# Designing a minibinder for a PTS lactose/cellobiose transporter subunit IIA

The binder covers a mostly helical surface on subunit IIA of the PTS lactose/cellobiose transporter from Holdemania filiformis. Two target helices and the loop between them present a band of nonpolar side chains, bordered by polar and charged groups. The 64-residue minibinder meets this surface with its first and third helices.

Target sequence: MNEFESFIINVIAYSGESKKFSVQALAAAKRGEFAEAENWLKKSHDSLKTANTNSFELMQKEVGSESFKVSLLMVHALDHLSSAEEKMESTEELIELLKIIDQKWKGEKNNA

Starting binder: SALEERRNIAEVPVKYLEAFFEQQGGKDKEALDEEMAKIVDVAENSDDKEDVFKQFRKSLRKFQ

The two are predicted to dock like this:
């Protein structure tokens, strides 16, 4: 497997890892375990950061090449990255909403 | 060095976007210039290179 293919596989793998951690974060938040959810979100973000770094390093090497062309494999890998990022951001918004609902629920019980 | 890589943050994605646009047979050069400017603007106004990569991918999608 050449260096280009290895980088592409890594970008896709870290993107998938980010998605997995986002799923775990939402699951924890649904249980009311918001500290655990934040820990999963941190791991999701770290995986995404690694995917971004790998994609940039590959692009940097490619644009320094004389007859560089953008491959479909690279575009596909970047789509995986975007999907993982959108998932993470949506999960963050959902968790913040769940925190608000949880506080209102507990506030209503305490004031009743 | 890490400092030189930070200076290149927008330059690499911009070159990549331009190459992709040309490969796709793109004709709306005004749209390309606008998208390249967005990437540069994010790099100039954010310390987080992930914001630059996010804008780059948004721009790339417009020409798919």
């Amino acid at each position: 497997m050449n260096e280009f293919e290895s980088f592409i596989i890594n970008v896709i793998a870290y993107s998938g890892e980010s998605k997995k951690f986002s799923v775990q974060a939402l699951a924890a938040a649904k249980r009311g375990e918001f500290a655990e959810a934040e820990n999963w979100l941190k791991k999701s973000h770290d995986s995404l950061k690694t995917a971004n770094t790998n994609s940039f390093e590959l692009m940097q090497k490619e644009v320094g090449s004389e007859s560089f062309k953008v491959s479909l494999l690279m575009v596909h890998a970047l789509d995986h990255l975007s999907s993982a990022e959108e998932k993470m951001e949506s999960t963050e918004e959902l968790i913040e909403l769940l925190k608000i609902i949880d506080q209102k629920w507990k506030g209503e019980k305490n004031n009743a | 060095s890490a400092l030189e890589e930070r200076r290149n943050i927008a330059e690499v994605p911009v070159k990549y976007l331009e190459a992709f646009f040309e490969q796709q047979g793109g004709k709306d050069k005004e749209a390309l210039d606008e998208e390249m400017a967005k990437i540069v603007d994010v790099a100039e106004n954010s310390d987080d290179k992930e914001d630059v990569f996010k804008q780059f991918r948004k721009s790339l999608r417009k020409f798919q």

Nothing here is measured in a lab: all structures and outcomes are computed predictions. Each trial makes one swap in the running best, which is at first the starting binder.

## Helix 1 and the target loop

Trial 1 is Y16L, and the predicted outcome is a large loss of affinity. The binder's tyrosine lies against target M59, E62, F68, V70 and M74, and hydrogen bonds to E62. Leucine touches only M59, V63 and V70, while binder V12 also loses most of its contacts. A shorter side chain with no hydroxyl apparently cannot span the site between the target's helix and loop.

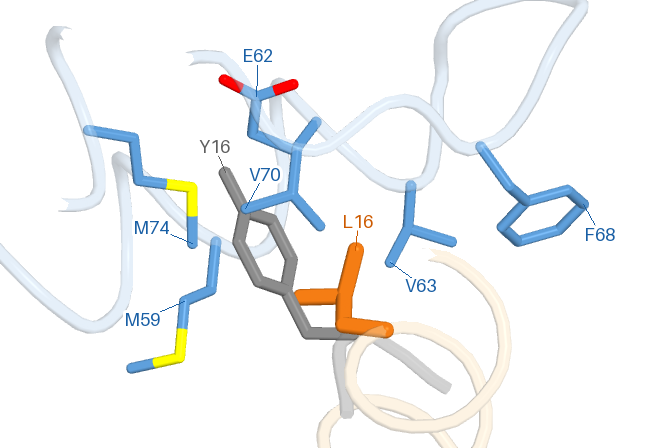
Y16L beside target M59, E62, V63, F68, V70 and M74, with the old side chain gray, the new one orange and target residues blue. Each close-up shows one of several predicted models, with close polar atoms joined by dashes; the description keeps to bonds found in a majority of the models.

In trial 2, the A19E variant has predicted binding on par with the running best. Alanine rests against F68 in the target loop, and glutamate keeps that contact and adds V70. Its charge finds no partner, and the swap is not kept.

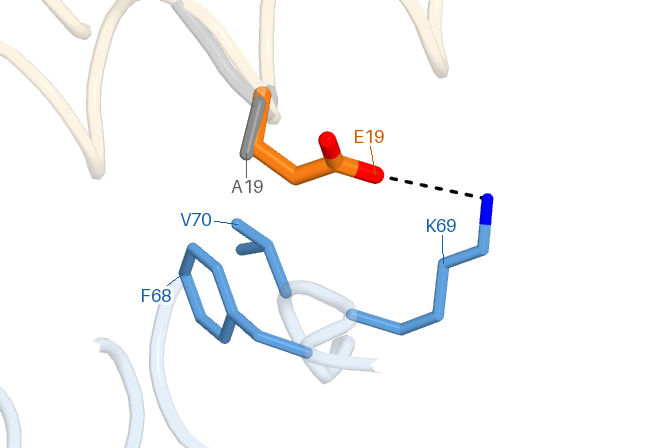
A19E with target F68, K69 and V70.

Trial 3's swap, Q23Y, is predicted to reduce affinity. Glutamine sits against target K69 and V70 and hydrogen bonds to the V70 backbone. Tyrosine touches V70 and L72 but gives up that bond, and a new one from binder Y16 to the target S71 backbone does not compensate. The amide seems better matched to the loop's exposed backbone.

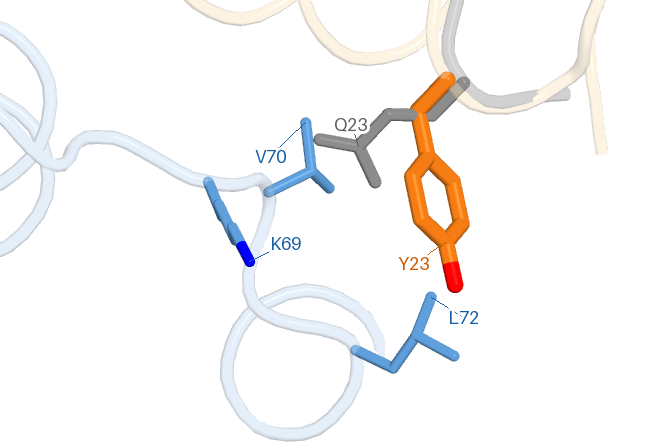
Q23Y with target K69, V70 and L72.

Relative to the running best, Y16M in trial 4 is expected to bind worse. Methionine retains target M59, E62, V70 and M74, but loses F68 and the hydrogen bond to E62. Its longer reach may explain why it costs less than leucine. Both swaps remove the ring and hydroxyl together, so neither shows which matters more.

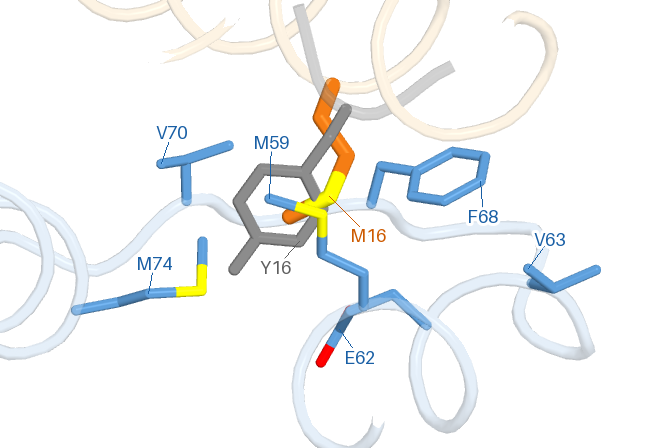
Y16M with target M59, E62, V63, F68, V70 and M74.

For A19G, in trial 5, the predicted verdict is improved binding, and this design becomes the running best. Without the alanine methyl, the position hardly meets target F68. Glycine might let the loop settle more comfortably, but the much larger glutamate is tolerated here, so simple crowding is a poor explanation. The contacts do not account for the gain.

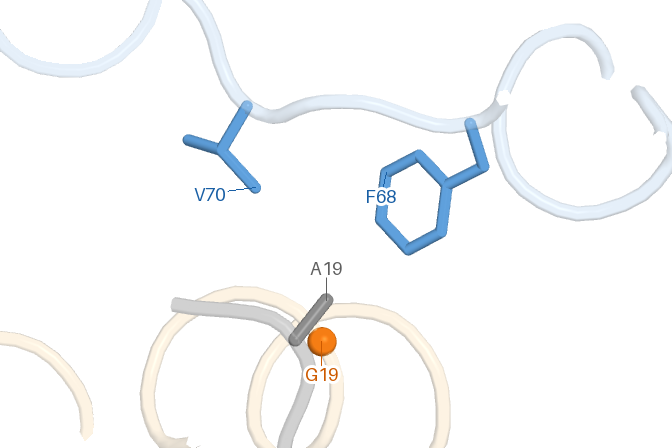
A19G with target F68 and V70.

## Helix 3 and the target's helical face

Trial 6, R61H, brings essentially no change in computed binding. The binder's arginine forms a salt bridge with target E86, whereas histidine makes no lasting contact. This ion pair at the edge of the site appears to contribute little, though arginine stays in the running best.

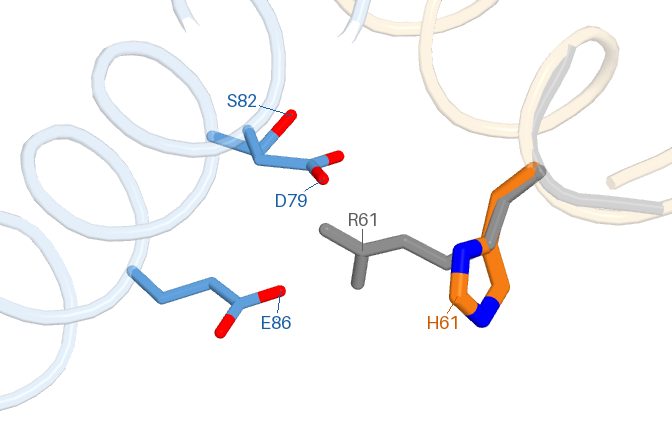
R61H with target D79, S82 and E86.

Trial 7 is L60A, with a predicted loss of affinity. The binder's leucine only grazes target L78, and alanine loses even that. Binder R57 also parts from L78, and the bridge from R61 to target E86 disappears. Leucine's bulk may support the neighbouring side chains more than its own slight contact suggests.

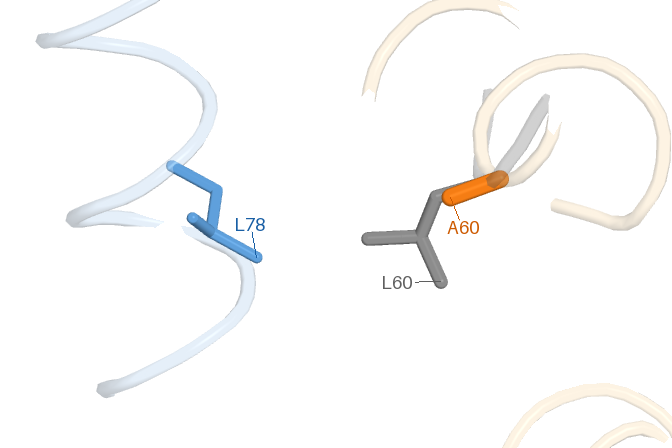
L60A with target L78.

The E50P variant of trial 8 has far weaker predicted binding than the running best. Glutamate lies against target K49 and N52 and hydrogen bonds to N52, while proline merely brushes N52. Proline also constrains the backbone and lacks an amide hydrogen, so disturbance of helix 3 could add to the cost of the lost contacts.

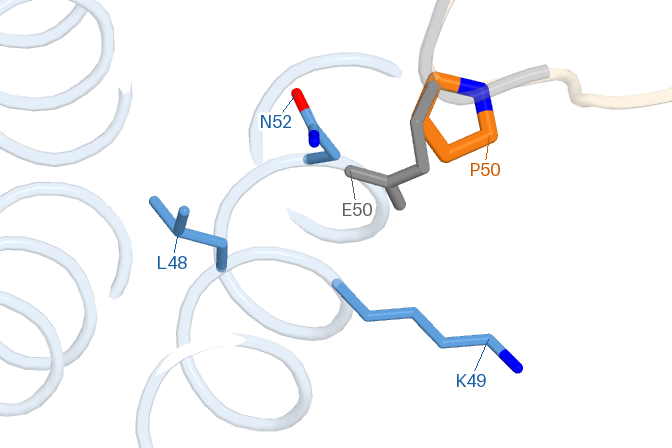
E50P with target L48, K49 and N52.

## The contact with target F68

In trial 9, the G19S swap lowers predicted affinity. Serine restores the contact with target F68 that glycine had nearly abandoned. Alanine and glutamate also touch that ring, and all three fare less well than glycine. The predictions seem to prefer no side chain here, although the reason remains unclear.

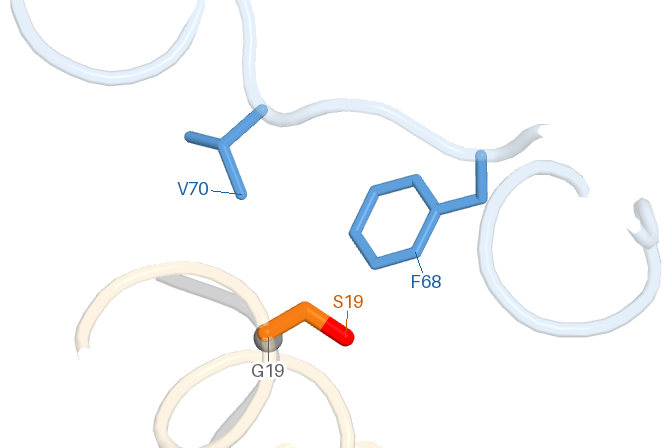
G19S with target F68 and V70.

## The middle of helix 3

Compared with the running best, trial 10's R57Q is expected to bind far worse. Arginine lays its long chain against target L78 and L81, hydrogen bonds to N52 and S82, and forms a salt bridge with E85. Glutamine keeps only the N52 bond and a contact with S82. A new hydrogen bond from binder Q64 to target D79 does not rescue it. Arginine's combination of reach and positive charge likely suits this spot, where leucines adjoin an acidic patch.

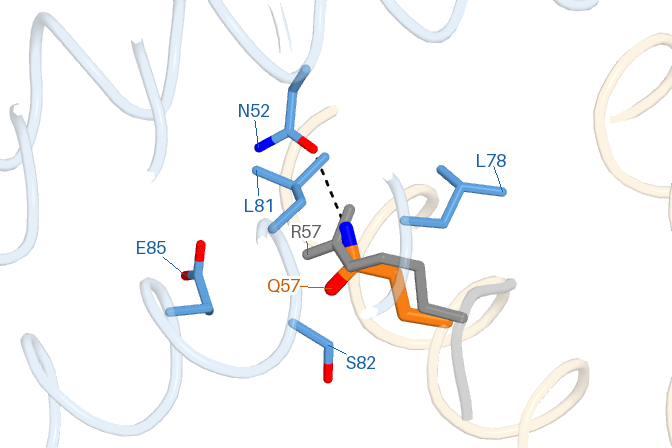
R57Q with target N52, L78, L81, S82 and E85.

The modelled verdict on the binder's F56L, in trial 11, is greatly worsened binding. Phenylalanine touches both target M59 and L78, but leucine reaches only M59. Binder Y16 also loses target M74, and binder E50 loses its bond to target N52. The ring probably fills space between the two target helices and helps seat the rest of the interface.

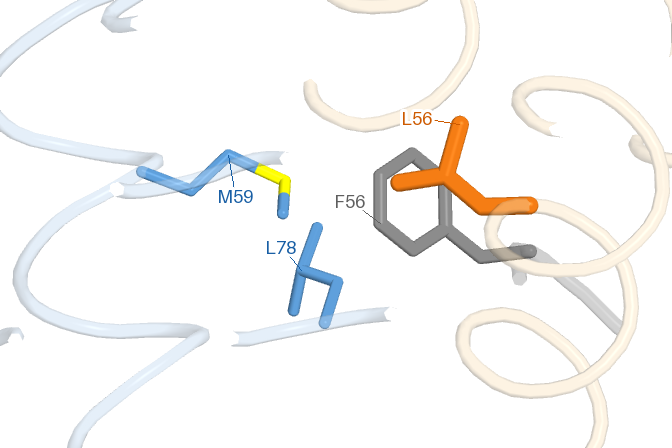
Binder F56L with target M59 and L78.

For L60Q in trial 12, the computed change is a large decrease in binding. Like leucine, glutamine only skims target L78, but binder R57 loses its L78 contact and its hydrogen bond to target S82. The penalty exceeds that of alanine, which suggests that a polar amide is especially ill suited to these nonpolar surroundings.

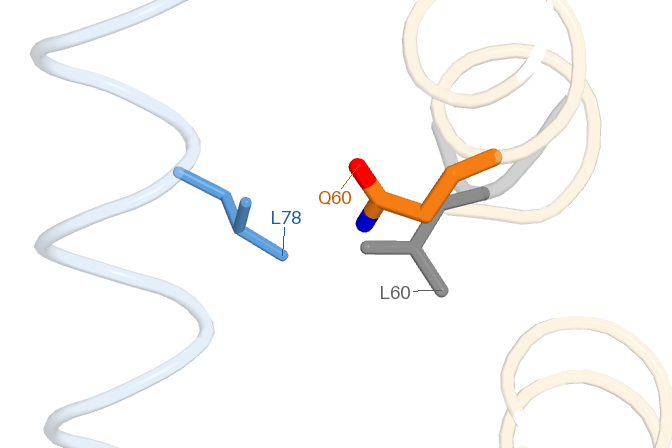
Binder L60Q with target L78.

## The nonpolar band

Trial 13 is V12K, and its predicted outcome is a steep loss of affinity. The binder's valine nestles among target F56, M59, Q60 and V63. Lysine keeps only Q60 and V63, and binder E50 loses its contact with target K49 and its bond to N52. A long, charged side chain is plausibly a poor fit for the greasy surface of F56 and M59.

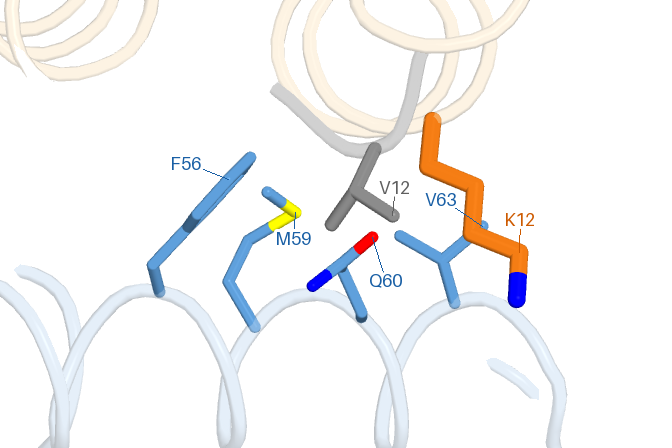
V12K with target F56, M59, Q60 and V63.

In trial 14, the F20T variant's expected binding is much weaker than that of the running best. Phenylalanine covers target V70 and V75, whereas threonine scarcely reaches V70. The small, polar replacement presumably leaves this hydrophobic patch poorly covered.

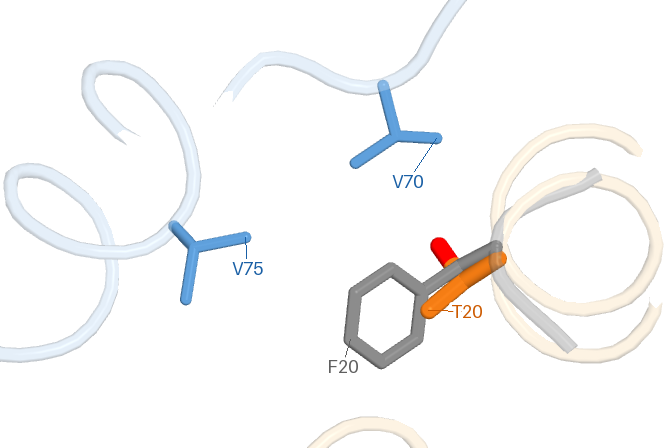
F20T with target V70 and V75.

The L60F swap of trial 15 enhances predicted affinity and joins A19G in the running best. Where leucine only grazes target L78, phenylalanine settles against V70, V75 and L78. The gain comes despite the loss of the hydrogen bond from binder R57 to target S82. Together with the alanine and glutamine results, this points to a hydrophobic space that leucine only partly fills.

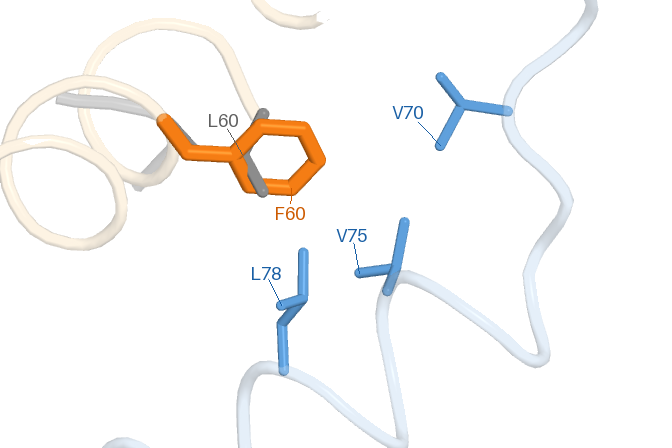
L60F with target V70, V75 and L78.

Relative to the running best, P13L in trial 16 is predicted to bind better, and it is carried forward. Proline touches target F56, while leucine lies against target M59, which binder V12 now leaves. Binder F56 also loses target L78, and binder E50 lies less closely against target N52. The contacts are thus more rearranged than expanded. A snugger fit on M59, a more regular helix 1 without proline, or both could explain the gain.

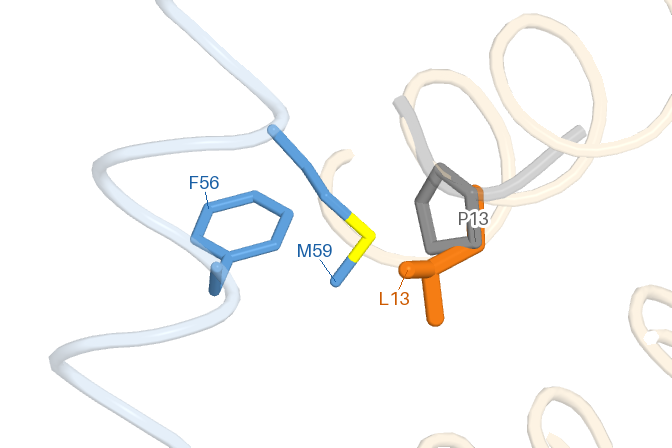
P13L with target F56 and M59.

## The whole interface

The best design overall is P13L+A19G+L60F. It is predicted to bind far better than the starting binder, with a confidently modelled interface.

Final binder: SALEERRNIAEVLVKYLEGFFEQQGGKDKEALDEEMAKIVDVAENSDDKEDVFKQFRKSFRKFQ

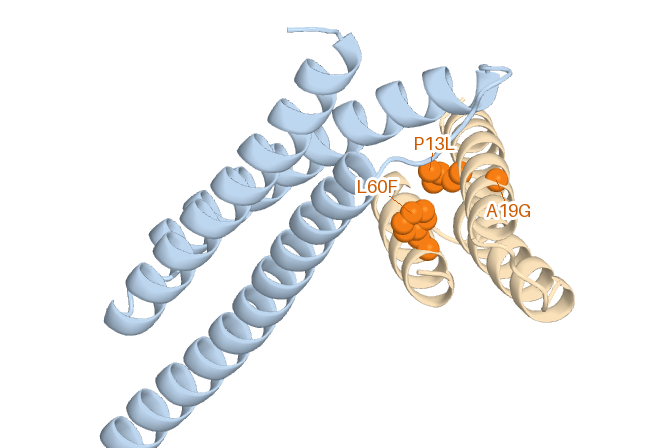
The final complex, with the target pale blue, the binder pale orange and the side chains that differ from the start as orange spheres.

The predictions favor broad nonpolar coverage of the target's central band. On binder helix 1, that means compact V12 against target F56, L13 against M59, and the ring of F20 over V70. On helix 3, it means aromatic bulk from binder F56 against target M59, and from F60 against V75 and L78.

They also favor a few well-placed polar groups. Binder Y16 spans the target's helix and loop while bonding to E62, Q23 meets the V70 backbone, E50 bonds to N52, and R57 reaches N52 and E85. Glycine is preferred at binder position 19, while the salt bridge from position 61 looks dispensable.

The changes to avoid, on these predictions, are replacing the aromatics at binder positions 16, 20 and 56 with smaller side chains, putting lysine at 12 or a small or polar residue at 60, and trading Q23 for tyrosine, E50 for proline or R57 for glutamine.